Tuning a nanobody against a deazaflavin-dependent oxidoreductase

The target is a nitroreductase-family, deazaflavin-dependent oxidoreductase from the Terrabacteria group, possibly a single domain of it. Every structure and binding effect described here is inferred by computation, not observed in an experiment.

Target sequence: MAPPTRLRALRSFAVRYVNPITRLFAGWLPGFALLTYTGRKTGRTYRTPINVLRHGNHYVFALTYGAEESQWVKNILAAGGCKMRRMGRDVRLVEPELLINPDPRLVPPALRIFGRLARVTEFVRMRAAP

Starting nanobody: EVQLVESGGGLVEAGGSLRLSCVASGLTFNTYVLAWFRQVPGQEREFVSHIIVRLDVTYYADSVKGRFTISRDNAKNAMYLQMNELKPDDTAVYYCAAKSSERIVAPRSPKNYFWGQGTQVTVSS

In silico complex, binder last:
């Protein structure tokens, strides 16, 4: 499911003007994380600020624009994981899962409510490695 | 009714190549995760490779990365596994598998797949 045109415009603005600034602080701010991963086509290292919620030993990411529109999702699925800086701590994330209309128990309640209101049906879930 | 039919297995000397094929009926690959697994008698099925068709994303087990390539041909509703630099440790029954892309996990569990009958690959030293 593709997001509405206004959300696509906001995404483009955020990528261009906001992401460089938020990249400096995303690893420290509550509700945010900085993901570090290898590009599947380029082999280069990328860092992407993203919203995240913890759910047990897992971290869950709502895909406002869907997996097809999210290069970070494709790259993480191809790599089998990524590094995450969150709340000042580094965590290795493994076993990425793309969830489509998932069992509610796999998704924090706040993201379930957000998903219904914003029509988000796709999520990424990853496990924290010891 | 979903059916997956593998072909292309056989006997090959170490260092050789083999191409496995899988043709599906009863499903259209574009909404599925397509995978190859292999099994040595007395062991559980081992993940080899998958492709998430909707995203065009591939993933390989470490033991085959760089040597095996998964691909597909949507017009023929077919999937392939090109196996190069084969080793005796690659000897196994290879299974074509497909499942809905509802949940995509690494490492890859054999649960909830539709399975083919398997094709034997034997690599002699």
């Amino acid at each position: 499911m593709a997001p509405p045109t206004r959300l696509r415009a906001l995404r483009s603005f955020a990528v261009r003007y906001v992401n460089p600034i938020t990249r400096l602080f995303a690893g420290w701010l509550p509700g945010f994380a900085l993901l570090t991963y290898t590009g599947r086509k380029t082999g280069r290292t990328y860092r992407t600020p993203i919203n995240v919620l913890r759910h047990g030993n897992h971290y869950v990411f709502a895909l406002t624009y869907g997996a097809e529109e999210s290069q970070w999702v494709k790259n993480i699925l191809a790599a089998g994981g990524c590094k995450m800086r969150r709340m000042g701590r580094d965590v290795r994330l493994v076993e990425p899962e793309l969830l489509i209309n998932p069992d509610p128990r796999l998704v924090p309640p706040a993201l379930r409510i957000f998903g219904r209101l914003a029509r988000v049906t796709e999520f990424v879930r990853m496990r924290a490695a010891p | 009714e979903v059916q997956l039919v593998e072909s292309g297995g056989g006997l090959v000397e170490a260092g050789g190549s083999l191409r496995l094929s899988c043709v599906a009926s009863g499903l259209t690959f574009n909404t599925y995760v397509l995978a190859w697994f292999r099994q040595v008698p007395g062991q559980e099925r081992e993940f080899v490779s998958h492709i998430i068709v909707r995203l065009d994303v591939t993933y390989y087990a470490d033991s085959v990365k760089g040597r095996f390539t998964i691909s597909r041909d949507n017009a023929k509703n077919a999937m392939y596994l090109q196996m190069n630099e084969l080793k005796p440790d690659d000897t196994a029954v290879y299974y074509c598998a497909a499942k809905s892309s509802e949940r995509i996990v690494a490492p890859r569990s054999p649960k909830n797949y539709f399975w083919g009958q398997g094709t034997q690959v034997t690599v002699s030293s």

Numbering runs sequentially along each chain and follows no antibody scheme. The starting binder sits on the target through two loops. In CDR2, Arg54 forms salt bridges with the target's Glu68 and Glu122, Leu55 and Val57 rest on a helical patch, and Tyr59 lies against the target's Gly80. CDR3 runs along a target strand, with the backbones of Glu102 and Ile104 hydrogen-bonded to those of the target's Ile100 and Leu98. The binder's Arg103 pairs with the target's Glu97, while its Val105 and Pro107 touch Glu97 and Glu95 respectively.

Each candidate is made from the running best and compared with it. Mutations are always in the binder.

Candidate 1. My guess from the modelling is that Leu55→Arg greatly weakens binding. In CDR2, Leu55 nestles against the target's Ala67, Glu68 and Lys74, but with arginine the binder cannot be placed reliably. A long, charged side chain may suit this partly nonpolar site poorly, especially beside a lysine. The starting design remains the running best.

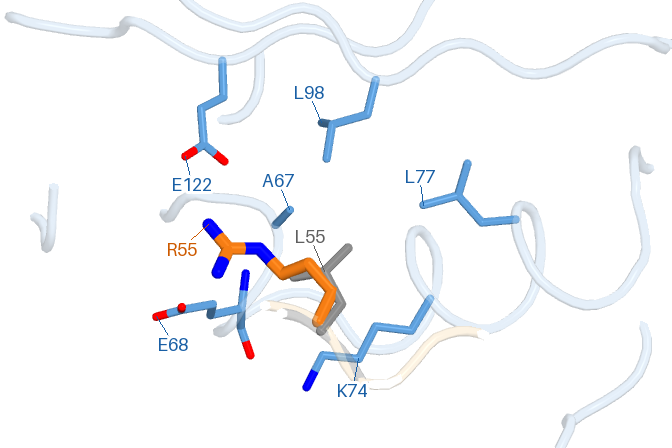
Leu55→Arg is laid onto the earlier pose, with the old side chain gray, the new one orange and target residues, including Ala67, Glu68 and Lys74, blue. Only one of the repeated predictions is pictured each time, with dashes for its possible hydrogen bonds; the text follows the consensus of the predictions, so the two can differ.

Candidate 2. Swapping in Glu102→Arg and Ala106→Val is predicted to make the nanobody a stronger binder. Arg102 keeps the backbone bond to the target's Ile100 and also reaches Asn101, hydrogen-bonding to its backbone. Where Ala106 only grazed the target's Glu95 and Pro96, Val106 rests on Pro96 and makes a backbone hydrogen bond with it. This plausibly secures CDR3 at both ends of the strand, though the credit cannot be divided. Both mutations enter the running best.

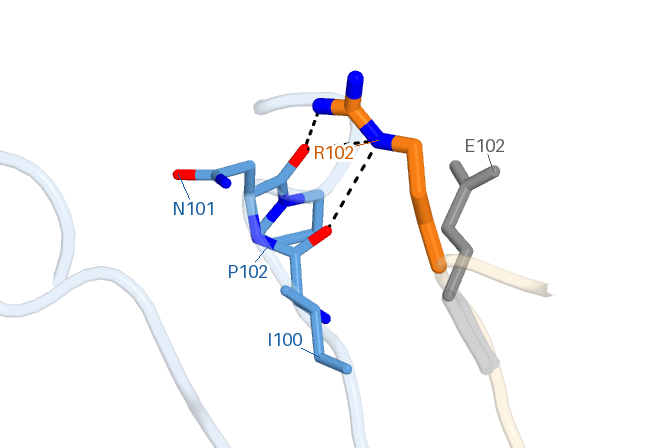
Glu102→Arg is shown with the target's Ile100, Asn101 and Pro102.

Candidate 3. The change combining Leu55→Gly and Arg102→Val is expected to hurt binding badly. No dependable pose emerges. Glycine strips away the side chain that met the target's Ala67, Glu68 and Lys74, and valine lacks arginine's polar reach toward Asn101. Either loss could matter, and neither mutation is kept.

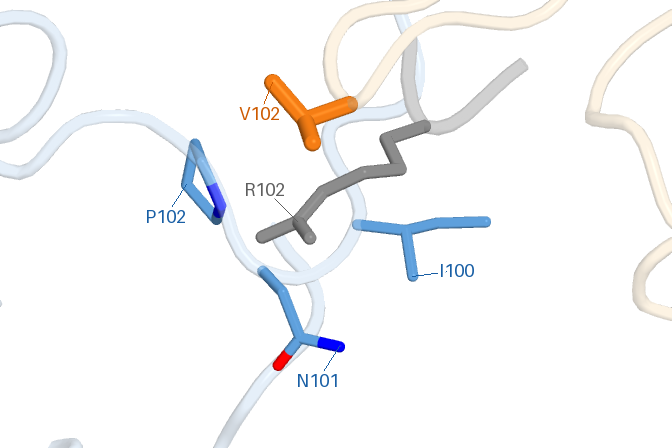
Arg102→Val is shown with the target's Ile100, Asn101 and Pro102.

Candidate 4. My guess is that Val57→Lys with Thr58→Met sharply lowers predicted affinity. Val57 had rested against the target's Lys74, Leu77 and Ala78, with Thr58 just brushing Ala78; now the binding position is uncertain. A positive charge on a largely nonpolar patch beside another lysine is a plausible cause, although methionine may contribute. The running best stands.

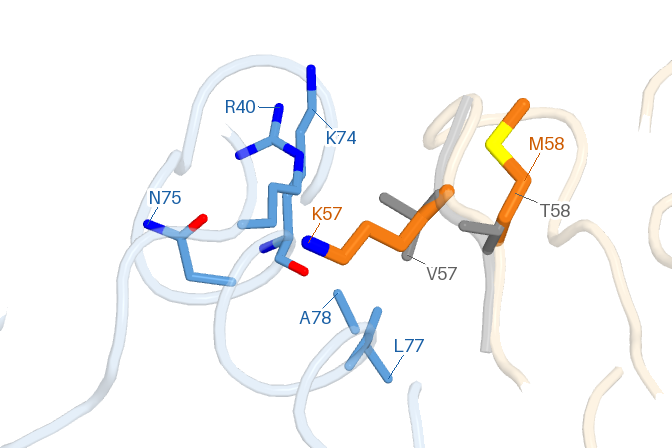
Val57→Lys and Thr58→Met are laid onto the earlier pose near the target's Lys74, Leu77 and Ala78.

Candidate 5. Swapping in Thr58→Ile and Val106→Ile should, by prediction, leave a weaker binder. Position 58 still only skims the target's Ala78. Ile106 touches the target's Glu97 but loses valine's contact and backbone bond with Pro96. The extra bulk may push this end of CDR3 out of alignment, though the pair is not separated. Both are dropped.

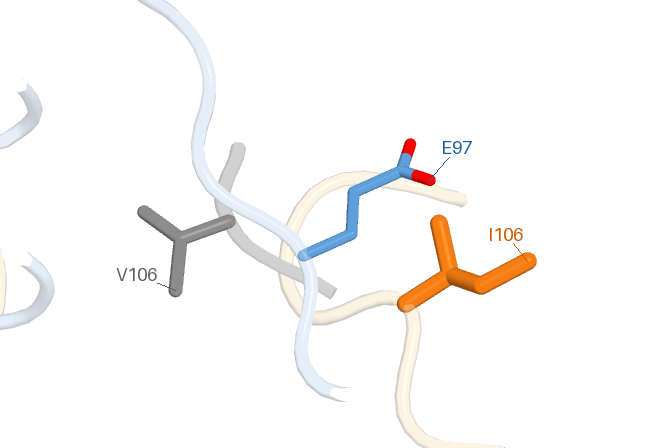
Val106→Ile is shown beside the target's Glu97, with the old binder laid onto the new pose.

Candidate 6. The change to Val57→Gly and Thr58→Pro is predicted to hurt binding severely. The complex has no trustworthy arrangement. Glycine removes valine's cover over the target's Lys74, Leu77 and Ala78, while proline constrains the backbone and removes a hydrogen-bond donor, possibly distorting CDR2. The running best is unchanged.

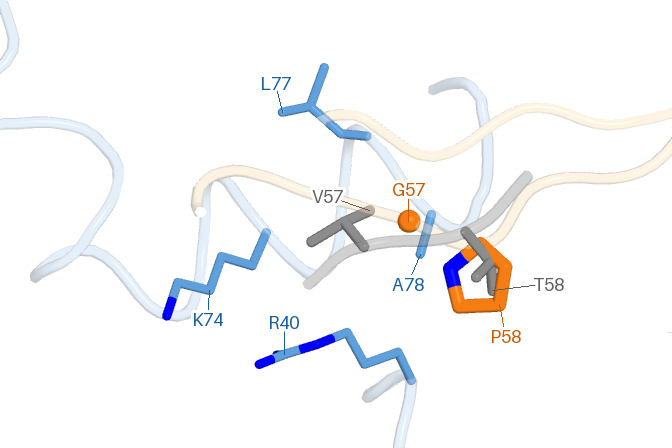
Val57→Gly and Thr58→Pro are laid onto the earlier pose near the target's Lys74, Leu77 and Ala78.

Candidate 7. Going by the model, my guess is that Leu55→Ile with Tyr59→Phe weakens binding considerably. Ile55 meets the same target residues as leucine, but the neighbouring Arg54 loses its contact and salt bridge with the target's Glu68. Phe59 gives up tyrosine's seat on the target's Ala79 and Gly80 and only grazes Leu77 and Ala78. Branching nearer the backbone, or losing a hydroxyl, may be enough to shift the loop. Neither is retained.

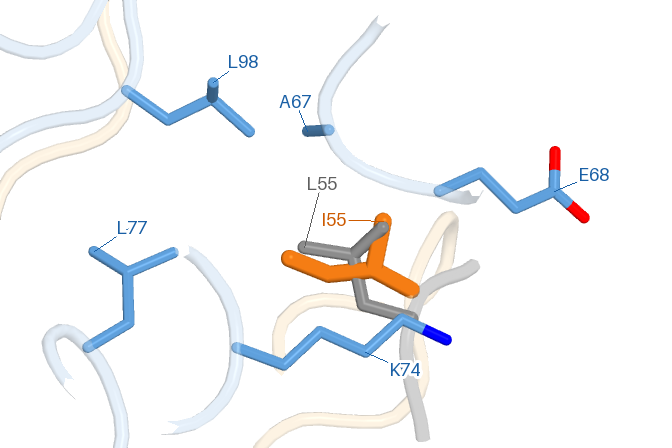
Leu55→Ile is shown with the target's Ala67, Glu68 and Lys74.

Candidate 8. Swapping in Leu55→Pro is expected to leave a far weaker binder. Proline still touches the target's Ala67 and Lys74, and trades Glu68 for Leu98. Next door, the binder's Arg54 loses its salt bridges with both Glu68 and Glu122. The rigid ring probably reshapes the loop, a reminder to inspect a mutation's neighbours too. Leucine stays.

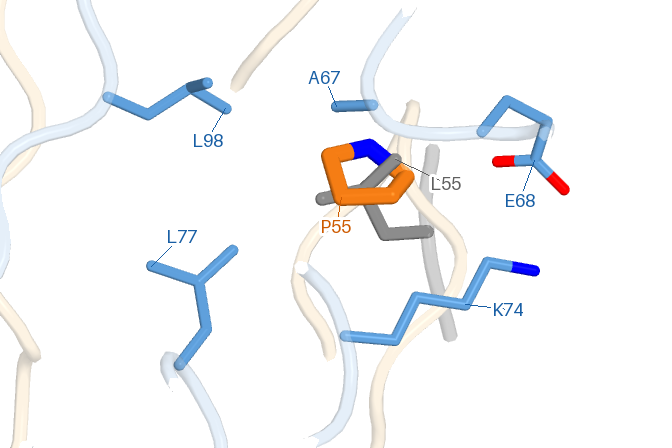
Leu55→Pro is shown with the target's Ala67, Glu68, Lys74 and Leu98.

Candidate 9. The change pairing Leu55→Tyr with Tyr59→Phe does heavy damage to predicted binding. The model settles on no convincing pose. An aromatic ring may be too broad for leucine's place among the target's Ala67, Glu68 and Lys74, but Phe59 also appears in candidate 7, so it remains a suspect. Both are discarded.

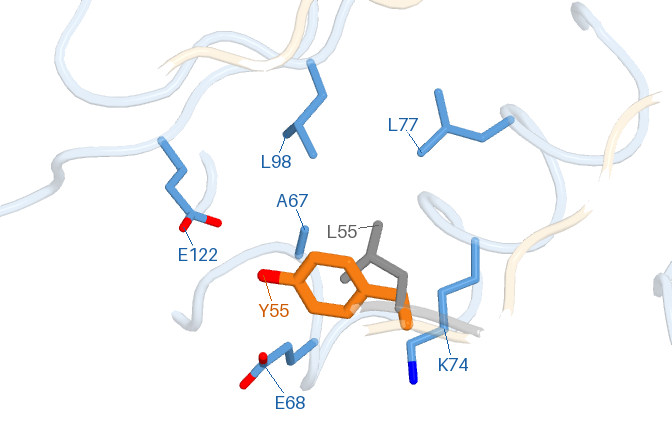
Leu55→Tyr is laid onto the earlier pose near the target's Ala67, Glu68 and Lys74.

Candidate 10. My guess from the computation is that Arg108→Pro strengthens binding. Neither residue makes lasting contact with the target, so contacts do not explain the result. Proline might stiffen CDR3 just beyond the stretch that binds. Pro108 joins the running best.

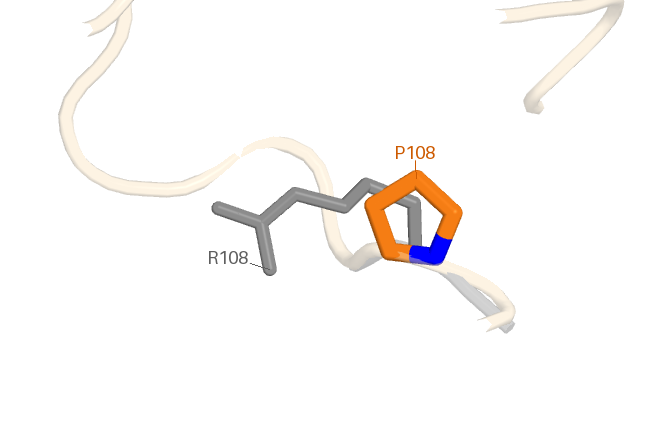
Arg108→Pro is shown, with no target residue close enough to be drawn.

Candidate 11. Swapping in Lys99→Thr and Val105→Pro is predicted to give a stronger binder. Position 99, at the start of CDR3, has no persistent target contact before or after. Pro105 rests on the target's Glu97 as valine did, and the binder's Arg103 now lies against Glu97 as well as pairing with its charge. A better prearranged loop is one reading, but neither mutation is tested alone. Both are carried forward.

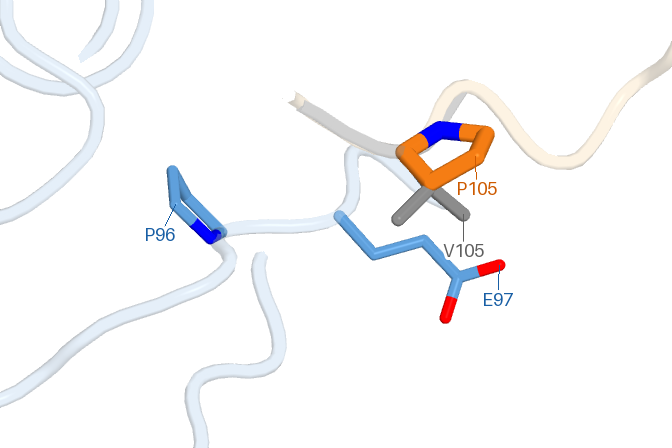
Val105→Pro is shown with the target's Pro96 and Glu97.

Candidate 12. The change to Arg54→Lys and Thr58→Ser is about neutral for predicted binding. Lysine keeps the salt bridge to the target's Glu122 but not to Glu68, and serine brushes Ala78 as threonine did. The binder's Tyr32 gains contact with the target's Ile100, which may compensate. Losing the Glu68 bridge can evidently be tolerated, so it may not by itself explain candidate 7. The running best holds.

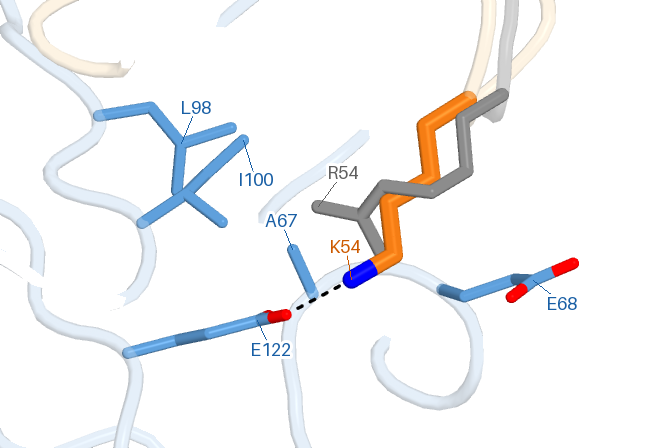
Arg54→Lys is shown with the target's Glu68 and Glu122.

Candidate 13. My guess is that Leu55→Met leaves modelled binding essentially unchanged. Methionine keeps leucine's contacts with the target's Ala67, Glu68 and Lys74 and extends to Leu77 and Leu98. Like leucine, it is nonpolar and unbranched next to the backbone, which may be why it fits. The added contacts bring no clear gain, and leucine is kept.

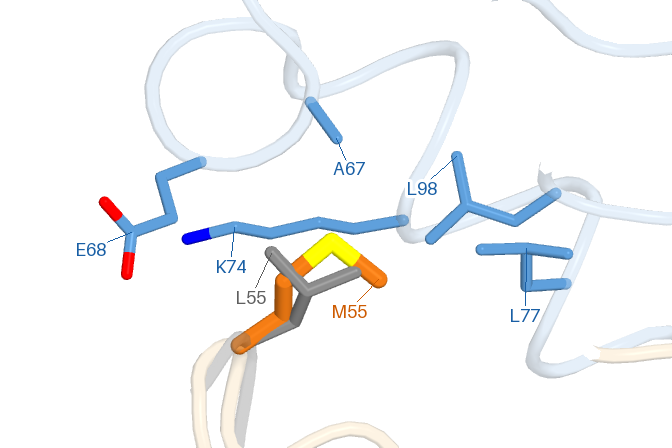
Leu55→Met is shown with the target's Ala67, Glu68, Lys74, Leu77 and Leu98.

Candidate 14. Swapping in Val57→Asp and Val106→Gly is expected to leave a much weaker binder. No reliable complex is found. Aspartate brings a charge to the target's nonpolar Leu77 and Ala78, while glycine removes the side chain resting on Pro96 and may loosen CDR3. With both loops altered, the blame cannot be assigned. Both valines remain.

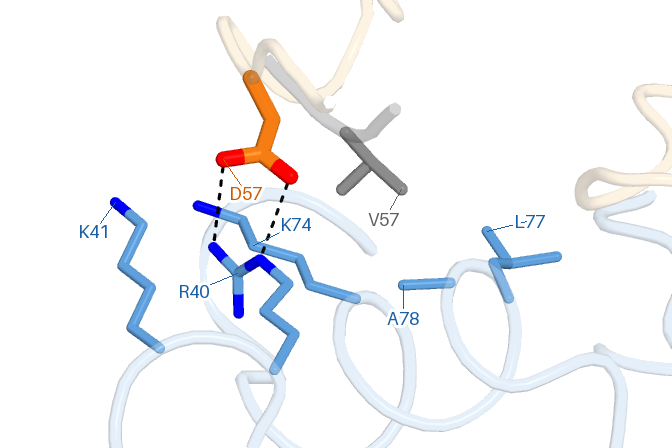
Val57→Asp is shown with the target's Lys74, Leu77 and Ala78.

Candidate 15. The change combining Ile52→Tyr and Tyr59→Leu is predicted to hurt binding greatly. Ile52 in CDR2 had only a slight touch on the target's Leu77, whereas Tyr52 leans on Leu98. Leu59 leaves the target's Ala79 and Gly80 and merely skims Leu77 and Ala78, as phenylalanine did. Losing that seat, or crowding by the new ring, may outweigh the added contact. The running best stays.

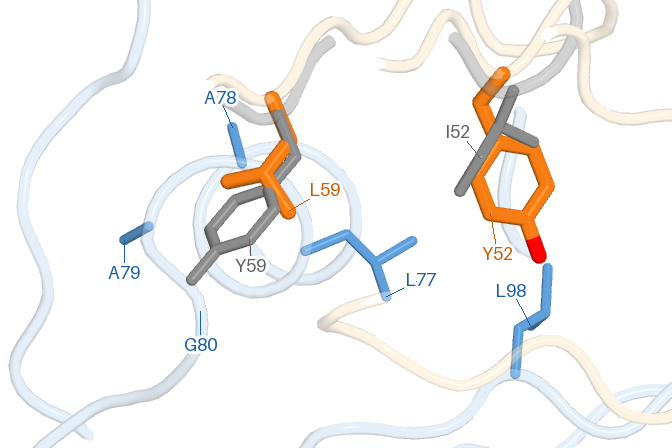
Tyr59→Leu and Ile52→Tyr are shown with the target's Leu77, Ala78, Ala79, Gly80 and Leu98.

Candidate 16. My guess is that Arg102→Asn with Pro105→Ile leaves predicted affinity about where it was. Asn102 preserves the backbone pairing and contact with the target's Ile100, and adds hydrogen bonds to the backbone of Ile100 and Asn101. Ile105 touches the target's Glu95 as well as Glu97, and the binder's Ile52 settles against Leu77. The shared backbone pairing may matter more than these side chains, unless their effects cancel. Neither is adopted.

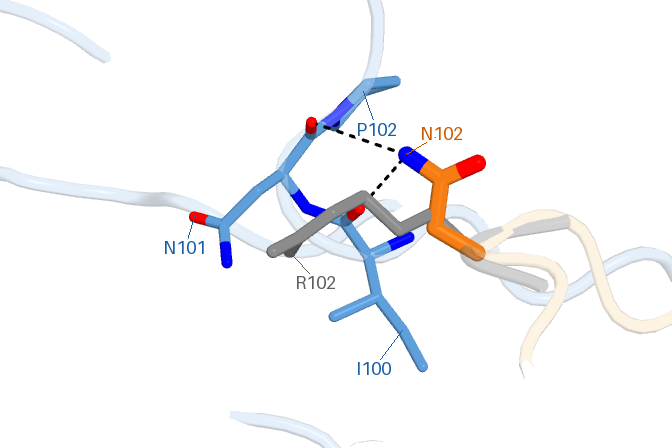
Arg102→Asn is shown with the target's Ile100, Asn101 and Pro102.

Candidate 17. Swapping in Val106→Thr is expected to leave a roughly equally good binder. Threonine has nearly valine's shape, keeps both the contact and the backbone bond with the target's Pro96, and adds another hydrogen bond to that residue's backbone. The cost of taking its hydroxyl out of water may offset the new bond. Valine stays.

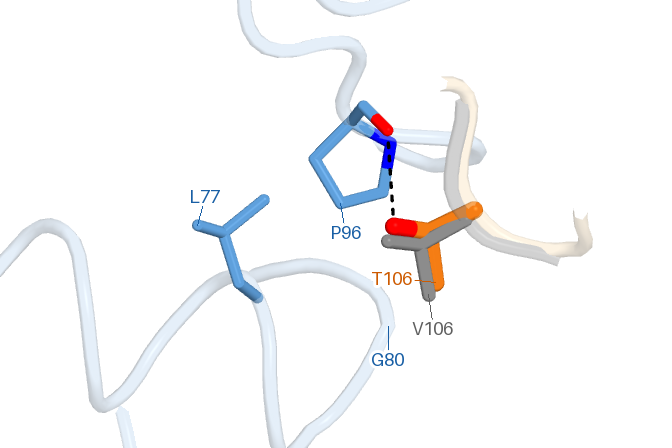
Val106→Thr is shown with the target's Leu77, Gly80 and Pro96.

Candidate 18. The change to Thr31→Asp and Asn112→Gly is close to neutral for computed binding. Neither position 31 in CDR1 nor position 112 in CDR3 keeps in touch with the target, before or after, which fits the lack of effect. The running best is retained.

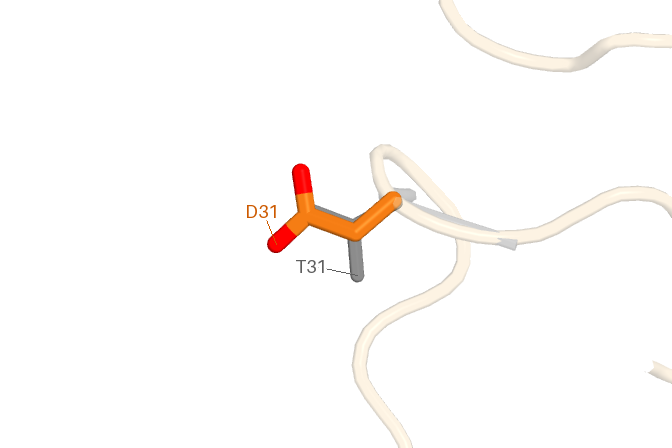
Thr31→Asp is shown, with no target residue close enough to be drawn.

The overall best is candidate 11, which carries Lys99→Thr, Glu102→Arg, Val105→Pro, Ala106→Val and Arg108→Pro, all in CDR3. It is predicted to bind far better than the starting design, and its interface is modelled with confidence.

Final nanobody: EVQLVESGGGLVEAGGSLRLSCVASGLTFNTYVLAWFRQVPGQEREFVSHIIVRLDVTYYADSVKGRFTISRDNAKNAMYLQMNELKPDDTAVYYCAATSSRRIPVPPSPKNYFWGQGTQVTVSS

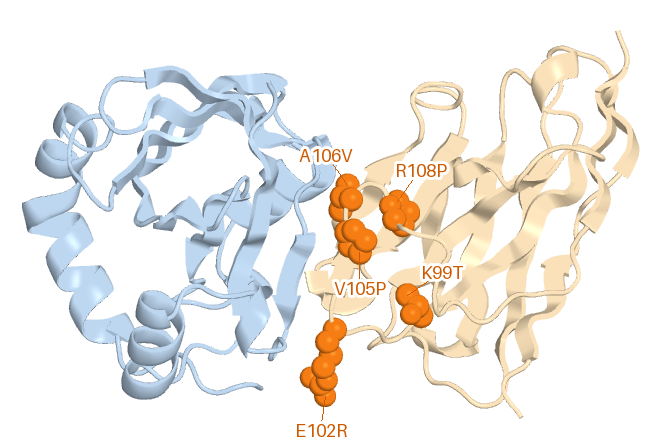
The whole final complex is shown with the target pale blue, the binder pale orange and the side chains that differ from the start as orange spheres.

On the target's helical patch, the predictions favor the starting CDR2. Binder position 55 wants leucine or methionine against Ala67, Glu68 and Lys74. Valine suits position 57 on Lys74, Leu77 and Ala78, and tyrosine suits position 59 on Ala79 and Gly80. A positive side chain at 54, arginine or lysine, pairs with the target's Glu122.

Along the target's strand, they favor backbone hydrogen bonds from binder positions 102, 104 and 106 to Ile100, Leu98 and Pro96. Arginine or asparagine serves at 102, and a compact valine or threonine at 106. The binder's Ile104 rests on Leu98, and its Arg103 pairs with Glu97 and lies against Leu99 and Leu106 despite the like charge of the target's Arg125 nearby; neither is varied here. Proline is favored at binder position 108, and either proline or isoleucine fits at 105.

The clearest things to avoid are arginine and proline at binder position 55. The predictions also discourage glycine, isoleucine or tyrosine there, a charge or glycine at 57, replacing Tyr59, and isoleucine or glycine at 106, although each of these is seen only alongside a second mutation.